Engineer: The target is the bacterial heat shock protein HspQ: MDRSHNTKTIPASTDPAAPPQGVSGAAPLIAHARFRIGDTVRHRMFGFRGVVFDIDPVFANSEDWYEAIPAASRPARDQPFYHLFADNGESSYVAYVSQQNLVVDESGDPIDHPAIDALFEQQEDGSYELDPSRWH

The starting nanobody, numbered sequentially along its chain, is: QVKLQESGGGLVQPGESLTLSCAVSVRRLWYGQMGWYRQAPGKQREMVASIDILIFQNYLDSVKGRFTVSRDNTKNTVKLQMNSLKPEDTAIYYCNANQGIDGDPAAYWGQGTQVTVSS

Predicted complex (target, then binder):
């Protein structure tokens, strides 16, 4: 469900695929982060779970990184990408994942990554809240 | 391609020190784990030290207290300070970095640097 972005303006990509300025209800393609720092998410294809700890409004890495993503699952660049403390049941690691490949993790289960305990406090509903003293 | 470049290997006497260095060639801060593996002739590659973005460190038992891993996040660089070197530390040392890129974790490796401790 789209929720209006409260005043956030992403500067200046005049990407020809972007909607025209002044269209009612249209947002810039790169302004719509669906997830926030502390949200628990799951990769819709690989199934691993993670907690968001940083967000890029668009793909922020080199072309070499982008081309390292398998071609069959390679996402669009003009969307948010999320840095996750991730766990796949076998290991904990850091993942960089496109918005199109993420869904909400509705399990409510904790995520087994040591960095999460260092930076976040888990809430009663299973969500995570960043310790402001560590991340500001 | 993500590339890793090691430096700092060489020939030393027992008890001496070396510092290995490795940079990950990306523009964005590398949030993933970085570290060092080694492989001696006729042996399997083994983890020597690792360090994550929060500076948590792990070490092979035989190097604890002698080796120290560190990272410089402004340069995406990992270093291995090797003190009190012994002949059994002789090996090719490989830089390693891990991060998932829109998928399961992927490992990236340097080409290796030789460390030789003469007897």
């Amino acid at each position: 469900m789209d929720r209006s972005h409260n005043t956030k303006t992403i500067p200046a990509s005049t990407d020809p695929a972007a909607p025209p300025q002044g269209v009612s209800g249209a947002a810039p393609l790169i302004a719509h982060a669906r997830f926030r720092i502390g949200d628990t998410v799951r990769h819709r294809m690989f199934g691993f779970r993670g907690v968001v700890f940083d967000i890029d409004p668009v793909f922020a890495n080199s072309e070499d990184w982008y081309e390292a993503i398998p071609a069959a699952s390679r996402p669009a660049r003009d969307q948010p990408f999320y840095h996750l403390f991730a766990d796949n049941g076998e290991s904990s690691y850091v993942a960089y994942v496109s918005q199109q490949n993420l869904v909400v993790d509705e399990s409510g289960d904790p995520i087994d990554h040591p960095a999460i305990d260092a930076l976040f406090e888990q809430q009663e509903d299973g969500s995570y809240e960043l310790d402001p003293s560590r991340w500001h | 391609q993500v590339k890793l470049q090691e430096s700092g290997g060489g020939l030393v006497q027992p008890g001496e020190s070396l510092t290995l260095s490795c940079a990950v060639s990306v523009r964005r801060l590398w949030y993933g784990q970085m570290g060092w593996y080694r492989q001696a002739p006729g042996k399997q590659r083994e983890m020597v030290a690792s360090i994550d973005i929060l500076i948590f460190q792990n070490y092979l038992d035989s190097v604890k207290g002698r080796f120290t891993v560190s990272r410089d996040n402004t340069k995406n660089t990992v270093k291995l300070q090797m003190n009190s070197l012994k002949p059994e530390d002789t090996a090719i040392y490989y830089c390693n970095a891990n991060q998932g890129i829109d998928g399961d974790p992927a490992a990236y490796w340097g080409q290796g640097t030789q460390v030789t401790v003469s007897s």

Analyst: All structures and binding outcomes here are computed rather than measured.

Engineer: How does R27->K + R28->L in the binder affect binding strength?

Analyst: Predicted binding strength falls sharply. Binder R28 forms salt bridges with target D54 and D56 and a hydrogen bond to H83, while binder R27 only grazes the surface. The variant has no reliable pose, but leucine cannot pair with those acids, which probably contributes. The starting design remains our template, the best design so far.

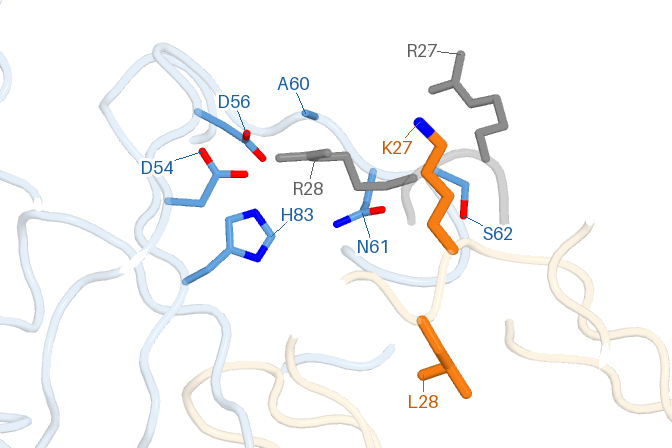
R27->K + R28->L laid onto the earlier pose, with old side chains gray, new ones orange, and target residues including D54, D56 and H83 blue. Here and below, any dashes link polar atoms that lie close in one sampled model; some don't hold up in repeat predictions, and the text doesn't count them.

Engineer: What is the expected outcome of N98->Q + D104->F relative to the template?

Analyst: Likely improved, and both substitutions carry forward. Binder D104 hardly reaches the target, whereas F104 rests against target F46, I69, P70 and S73. Binder Q98 only brushes target W65. Covering a largely hydrophobic patch with an aromatic ring is a plausible benefit, though the trial does not separate the substitutions.

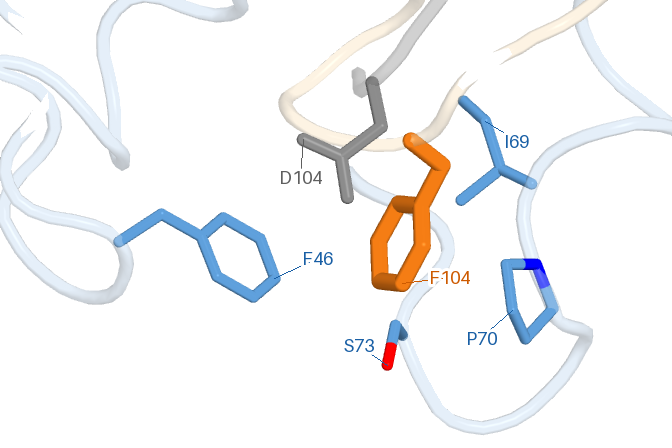
D104->F near target F46, I69, P70 and S73, with the old binder laid onto the new pose.

Engineer: Does Q99->K + D102->E make a better, worse or equivalent binder?

Analyst: A worse binder, by prediction. Binder K99 still lies against target W65. Binder E102 keeps aspartate's hydrogen bonds and extends to target P75 and V97. Elsewhere, binder Y108 loses its hold on target D64, which may matter, since the local contacts do not explain the decline.

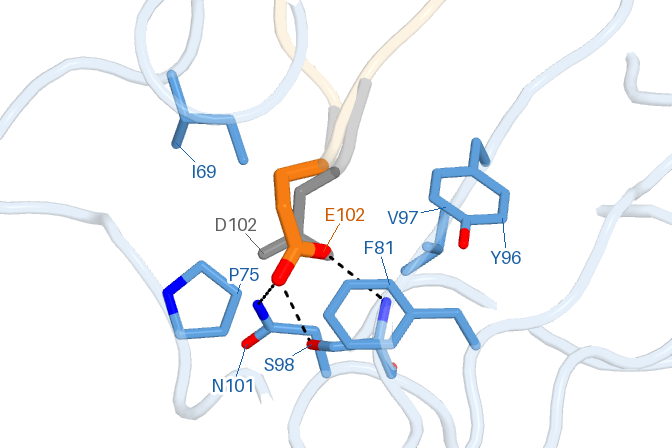
D102->E among target I69, P75, V97, S98 and N101.

Engineer: What does Y31->W + Y108->D do to the strength of the complex?

Analyst: It greatly weakens the modelled complex. Binder Y31 nestles against target F53, H83 and W135 and hydrogen-bonds to D54; tryptophan only skims target V94. Binder Y108 engages target D64 and W65, contacts that aspartate largely gives up, perhaps repelled by D64. Either loss could be responsible.

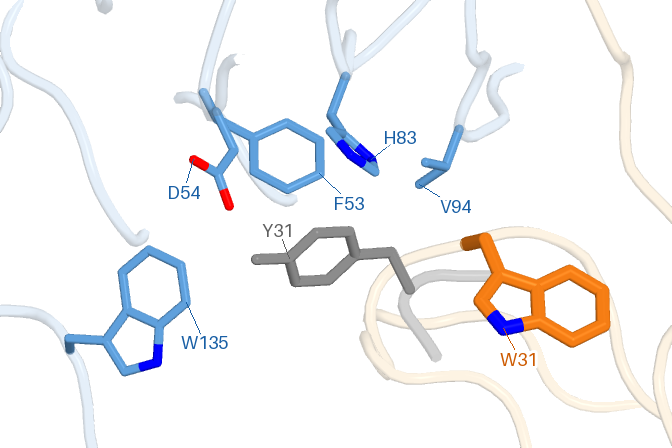
Y31->W beside target F53, D54, H83, V94 and W135.

Engineer: Would G103->L + Y108->S be a gain or a loss for binding?

Analyst: A large predicted loss, with no dependable pose. Binder G103 lightly touches target H43, F46 and F48, where leucine might crowd the loop. Serine also lacks the ring that binder Y108 lays against target D64 and W65.

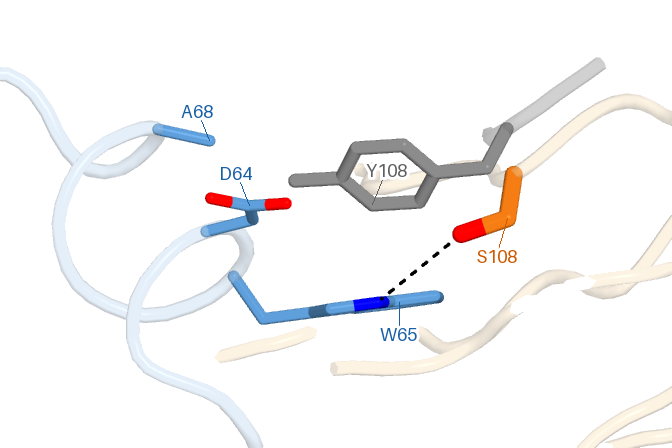
Y108->S near target D64, W65 and A68.

Engineer: What impact does Q99->G + D102->E have on binding strength?

Analyst: Computed binding strength drops steeply. Binder E102 again reaches target P75 and V97, but glycine gives up the packing of binder Q99 on target W65. Binder A106 also leaves W65, and binder Y108 leaves target D64, suggesting a looser grip on that helix.

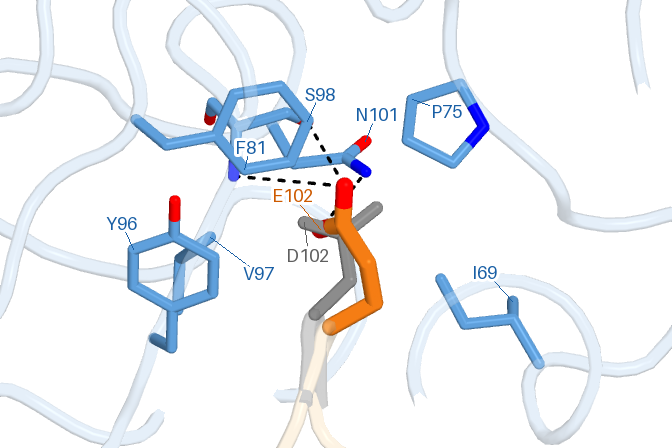
D102->E with target I69, P75, Y96, S98 and N101.

Engineer: How should F56->S + G100->T compare with the template?

Analyst: Binding is predicted to improve, so this becomes the template. Binder G100 makes backbone hydrogen bonds with target V94 and Y96. Threonine keeps the Y96 bond and adds packing against target Y93 and A95, and its branched side chain may suit this strand-like pairing. Binder position 56 has no stable contact either way, although an indirect contribution remains possible.

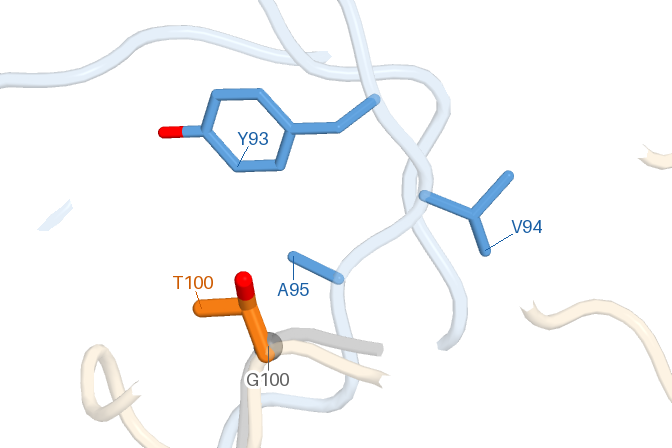
G100->T alongside target Y93, V94 and A95.

Engineer: Evaluate W30->T + D102->L: better, worse or equivalent?

Analyst: Far worse in the prediction, with no trustworthy pose. Binder D102 hydrogen-bonds to target S98 and N101, which a leucine side chain cannot do. Threonine also removes the broad ring that binder W30 sets against target W65. Both changes may hurt.

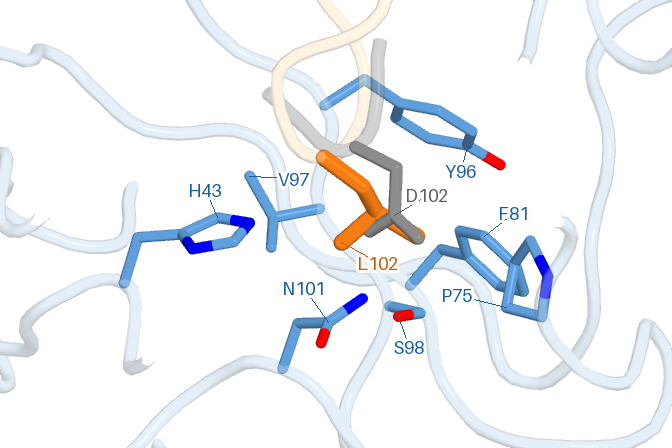
D102->L laid onto the earlier pose, near target H43, Y96, S98 and N101.

Engineer: What happens to the strength of the complex with L54->M + F104->R?

Analyst: It is predicted to weaken. Of the target patch formed by F46, I69, P70 and S73, arginine retains only P70, suggesting that a charged chain covers it less well than phenylalanine. Binder M54 trades target P114 for L119. The pose also shifts, drawing binder I101 away from target F59 and Y96.

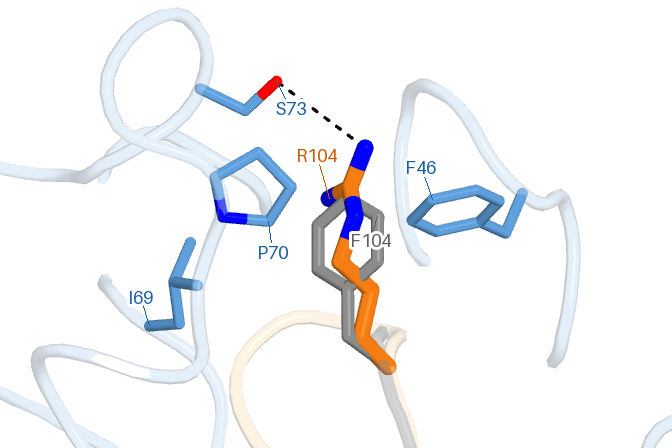
F104->R beside target F46, I69, P70 and S73.

Engineer: Is I101->V + D102->F a gain or a loss?

Analyst: A heavy computed loss, and the variant cannot be placed reliably. Binder I101 sits among target F59, W65, I69 and Y96, a hydrophobic site that valine may underfill. Phenylalanine at binder position 102 cannot supply the side-chain hydrogen bonds to target S98 and N101.

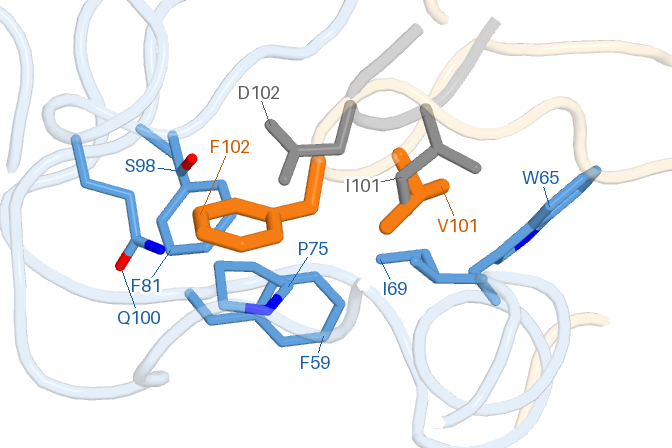
I101->V + D102->F laid onto the earlier pose, near target F59, W65, I69, P75 and S98.

Engineer: How does Y31->E + G103->D change binding strength?

Analyst: Predicted strength decreases greatly. Binder E31 hydrogen-bonds to target H83 but loses tyrosine's contacts with F53, D54 and W135. Binder D103 meets target F46, yet the pose moves and binder R28 loses its salt bridge to target D54. An added acid near D54 is plausibly unfavorable.

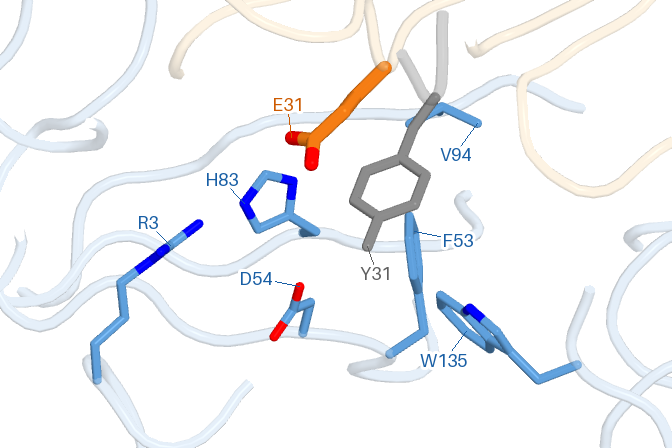
Y31->E near target F53, D54, H83 and W135.

Engineer: What do you expect from R28->I + L29->Y relative to the template?

Analyst: Binding is expected to be impaired. Neither new residue holds a steady contact, so the salt bridges from binder R28 to target D54 and D56 vanish, along with binder L29's packing on target W135. The pose shifts, and binder Y31 loses its hydrogen bond to D54. Leaving those acids unpartnered may be the cost.

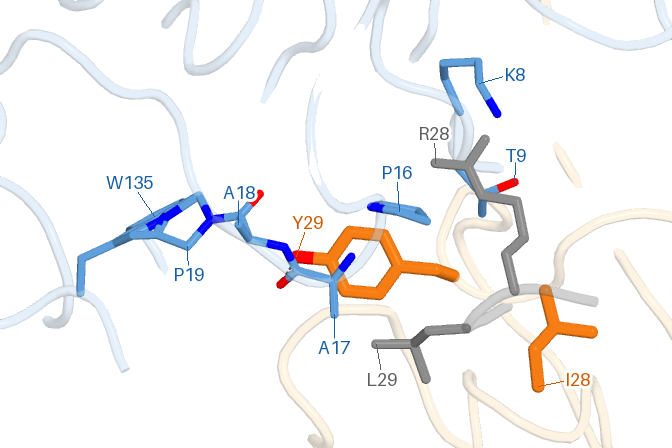
R28->I + L29->Y with target K8, T9, P16 to P19 and W135.

Engineer: Is R27->I + Q99->L better, worse or equivalent?

Analyst: About equivalent by prediction, so the template stays. Binder position 27 has no lasting contact before or after. Binder L99 forfeits glutamine's hydrogen bond to target N61, keeps W65, and adds V94 and Y96. The extra packing may offset the lost bond.

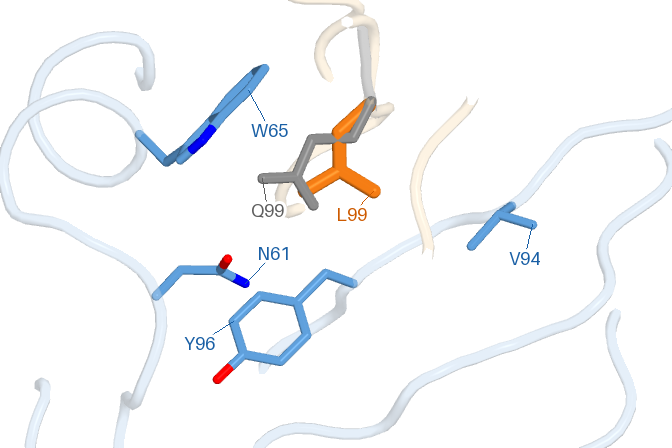
Q99->L among target N61, W65, V94 and Y96.

Engineer: What does L29->W + I101->D do to the complex?

Analyst: It weakens it severely in the model. Binder D101 still meets target W65 and I69 but loses F59 and Y96, and burying a charge among these residues is probably costly. Binder W29 also loses leucine's contact with target W135, so the blame may be shared.

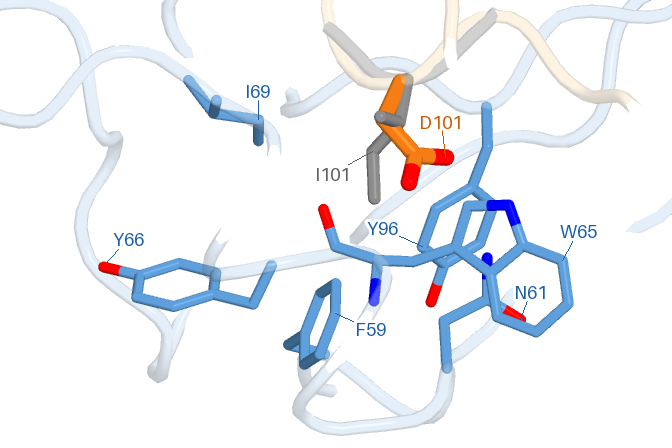
I101->D among target F59, W65, I69 and Y96.

Engineer: On the current template, would Q99->G + D102->E be a gain or a loss?

Analyst: A predicted gain, and both carry forward. Binder G99 gives up the hydrogen bond to target N61 and most contact with W65. Binder E102 loses a backbone bond to target H43, keeps the bonds to Y96, S98 and N101, and adds packing on I69, V97 and S98. The pose shifts, and binder R27 replaces R28 opposite target D54 and D56.

This same pair fares far worse without F56->S + G100->T, so its effect depends on the background. Perhaps binder T100 steadies the loop enough for a neighboring glycine to permit a useful rearrangement.

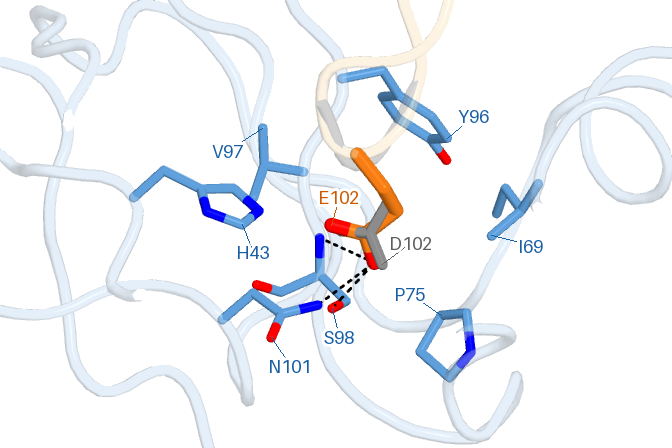
D102->E near target H43, I69, P75, V97, S98 and N101.

Engineer: What is the impact of G99->K + A106->I on binding strength?

Analyst: Modelled strength decreases sharply, so the template stays. Binder K99 engages target N61 and W65, and binder I106 extends from target W65 to A68 and I69. However, the pose shifts, separating binder V2 from target N61 and S62, and binder W30 from target D54. The added bulk may disturb the wider fit, though the contacts do not clearly explain so large a drop.

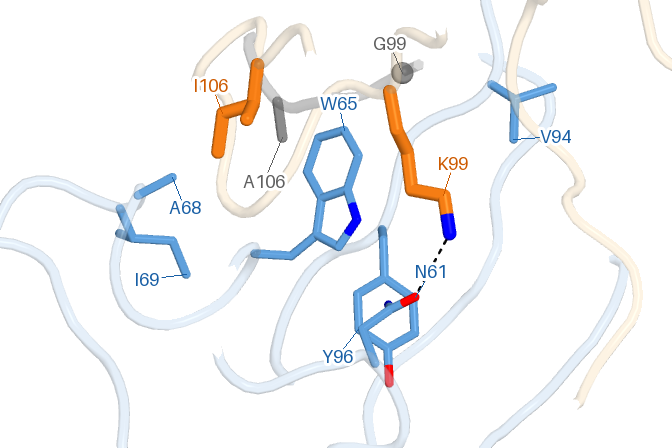
G99->K + A106->I beside target N61, W65, A68 and I69.

Engineer: Which design is best overall?

Analyst: The one carrying F56->S + N98->Q + Q99->G + G100->T + D102->E + D104->F. It is predicted to bind far better than the start, with a confidently modelled interface: QVKLQESGGGLVQPGESLTLSCAVSVRRLWYGQMGWYRQAPGKQREMVASIDILISQNYLDSVKGRFTVSRDNTKNTVKLQMNSLKPEDTAIYYCNAQGTIEGFPAAYWGQGTQVTVSS

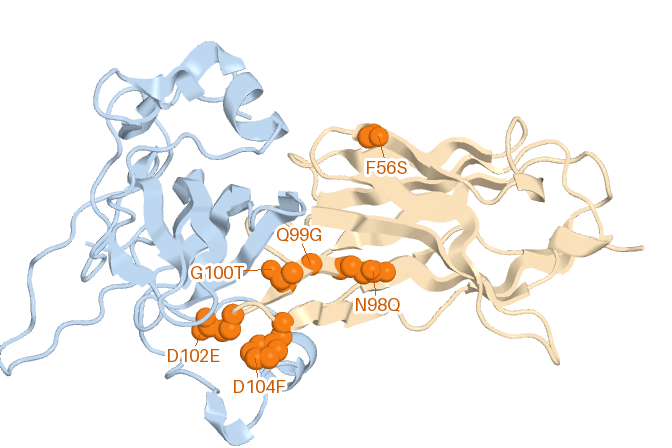
The whole final complex, with the target pale blue, the binder pale orange, and side chains that differ from the start as orange spheres.

Engineer: What does this target want from a binder?

Analyst: The predictions favor a CDR3 loop that pairs its backbone with target Y96 and covers the hydrophobic surface nearby. In the binder, that means threonine at 100 against target Y93, isoleucine at 101 among target F59, W65 and I69, an acid at 102 bonding to target S98 and N101, and phenylalanine at 104 over target F46 and P70.

They also favor a CDR1 arginine facing target D54 and D56, and an aromatic ring against target F53, H83 and W135. Binder R27 and W30 fill those roles in the final pose, as R28 and Y31 do in earlier ones. Binder L54 adds contact with target P114 and A115, and binder Y108 with target D64.

Because the substitutions come in pairs, individual preferences are inferences. The predictions argue against acids at binder positions 31, 101 and 108, hydrophobic residues at 102, arginine at 104, and replacing G103 with leucine or aspartate. The favored residues at 99 and 102 depend on the rest of the binder, so a rejected pair can merit another trial once the template changes.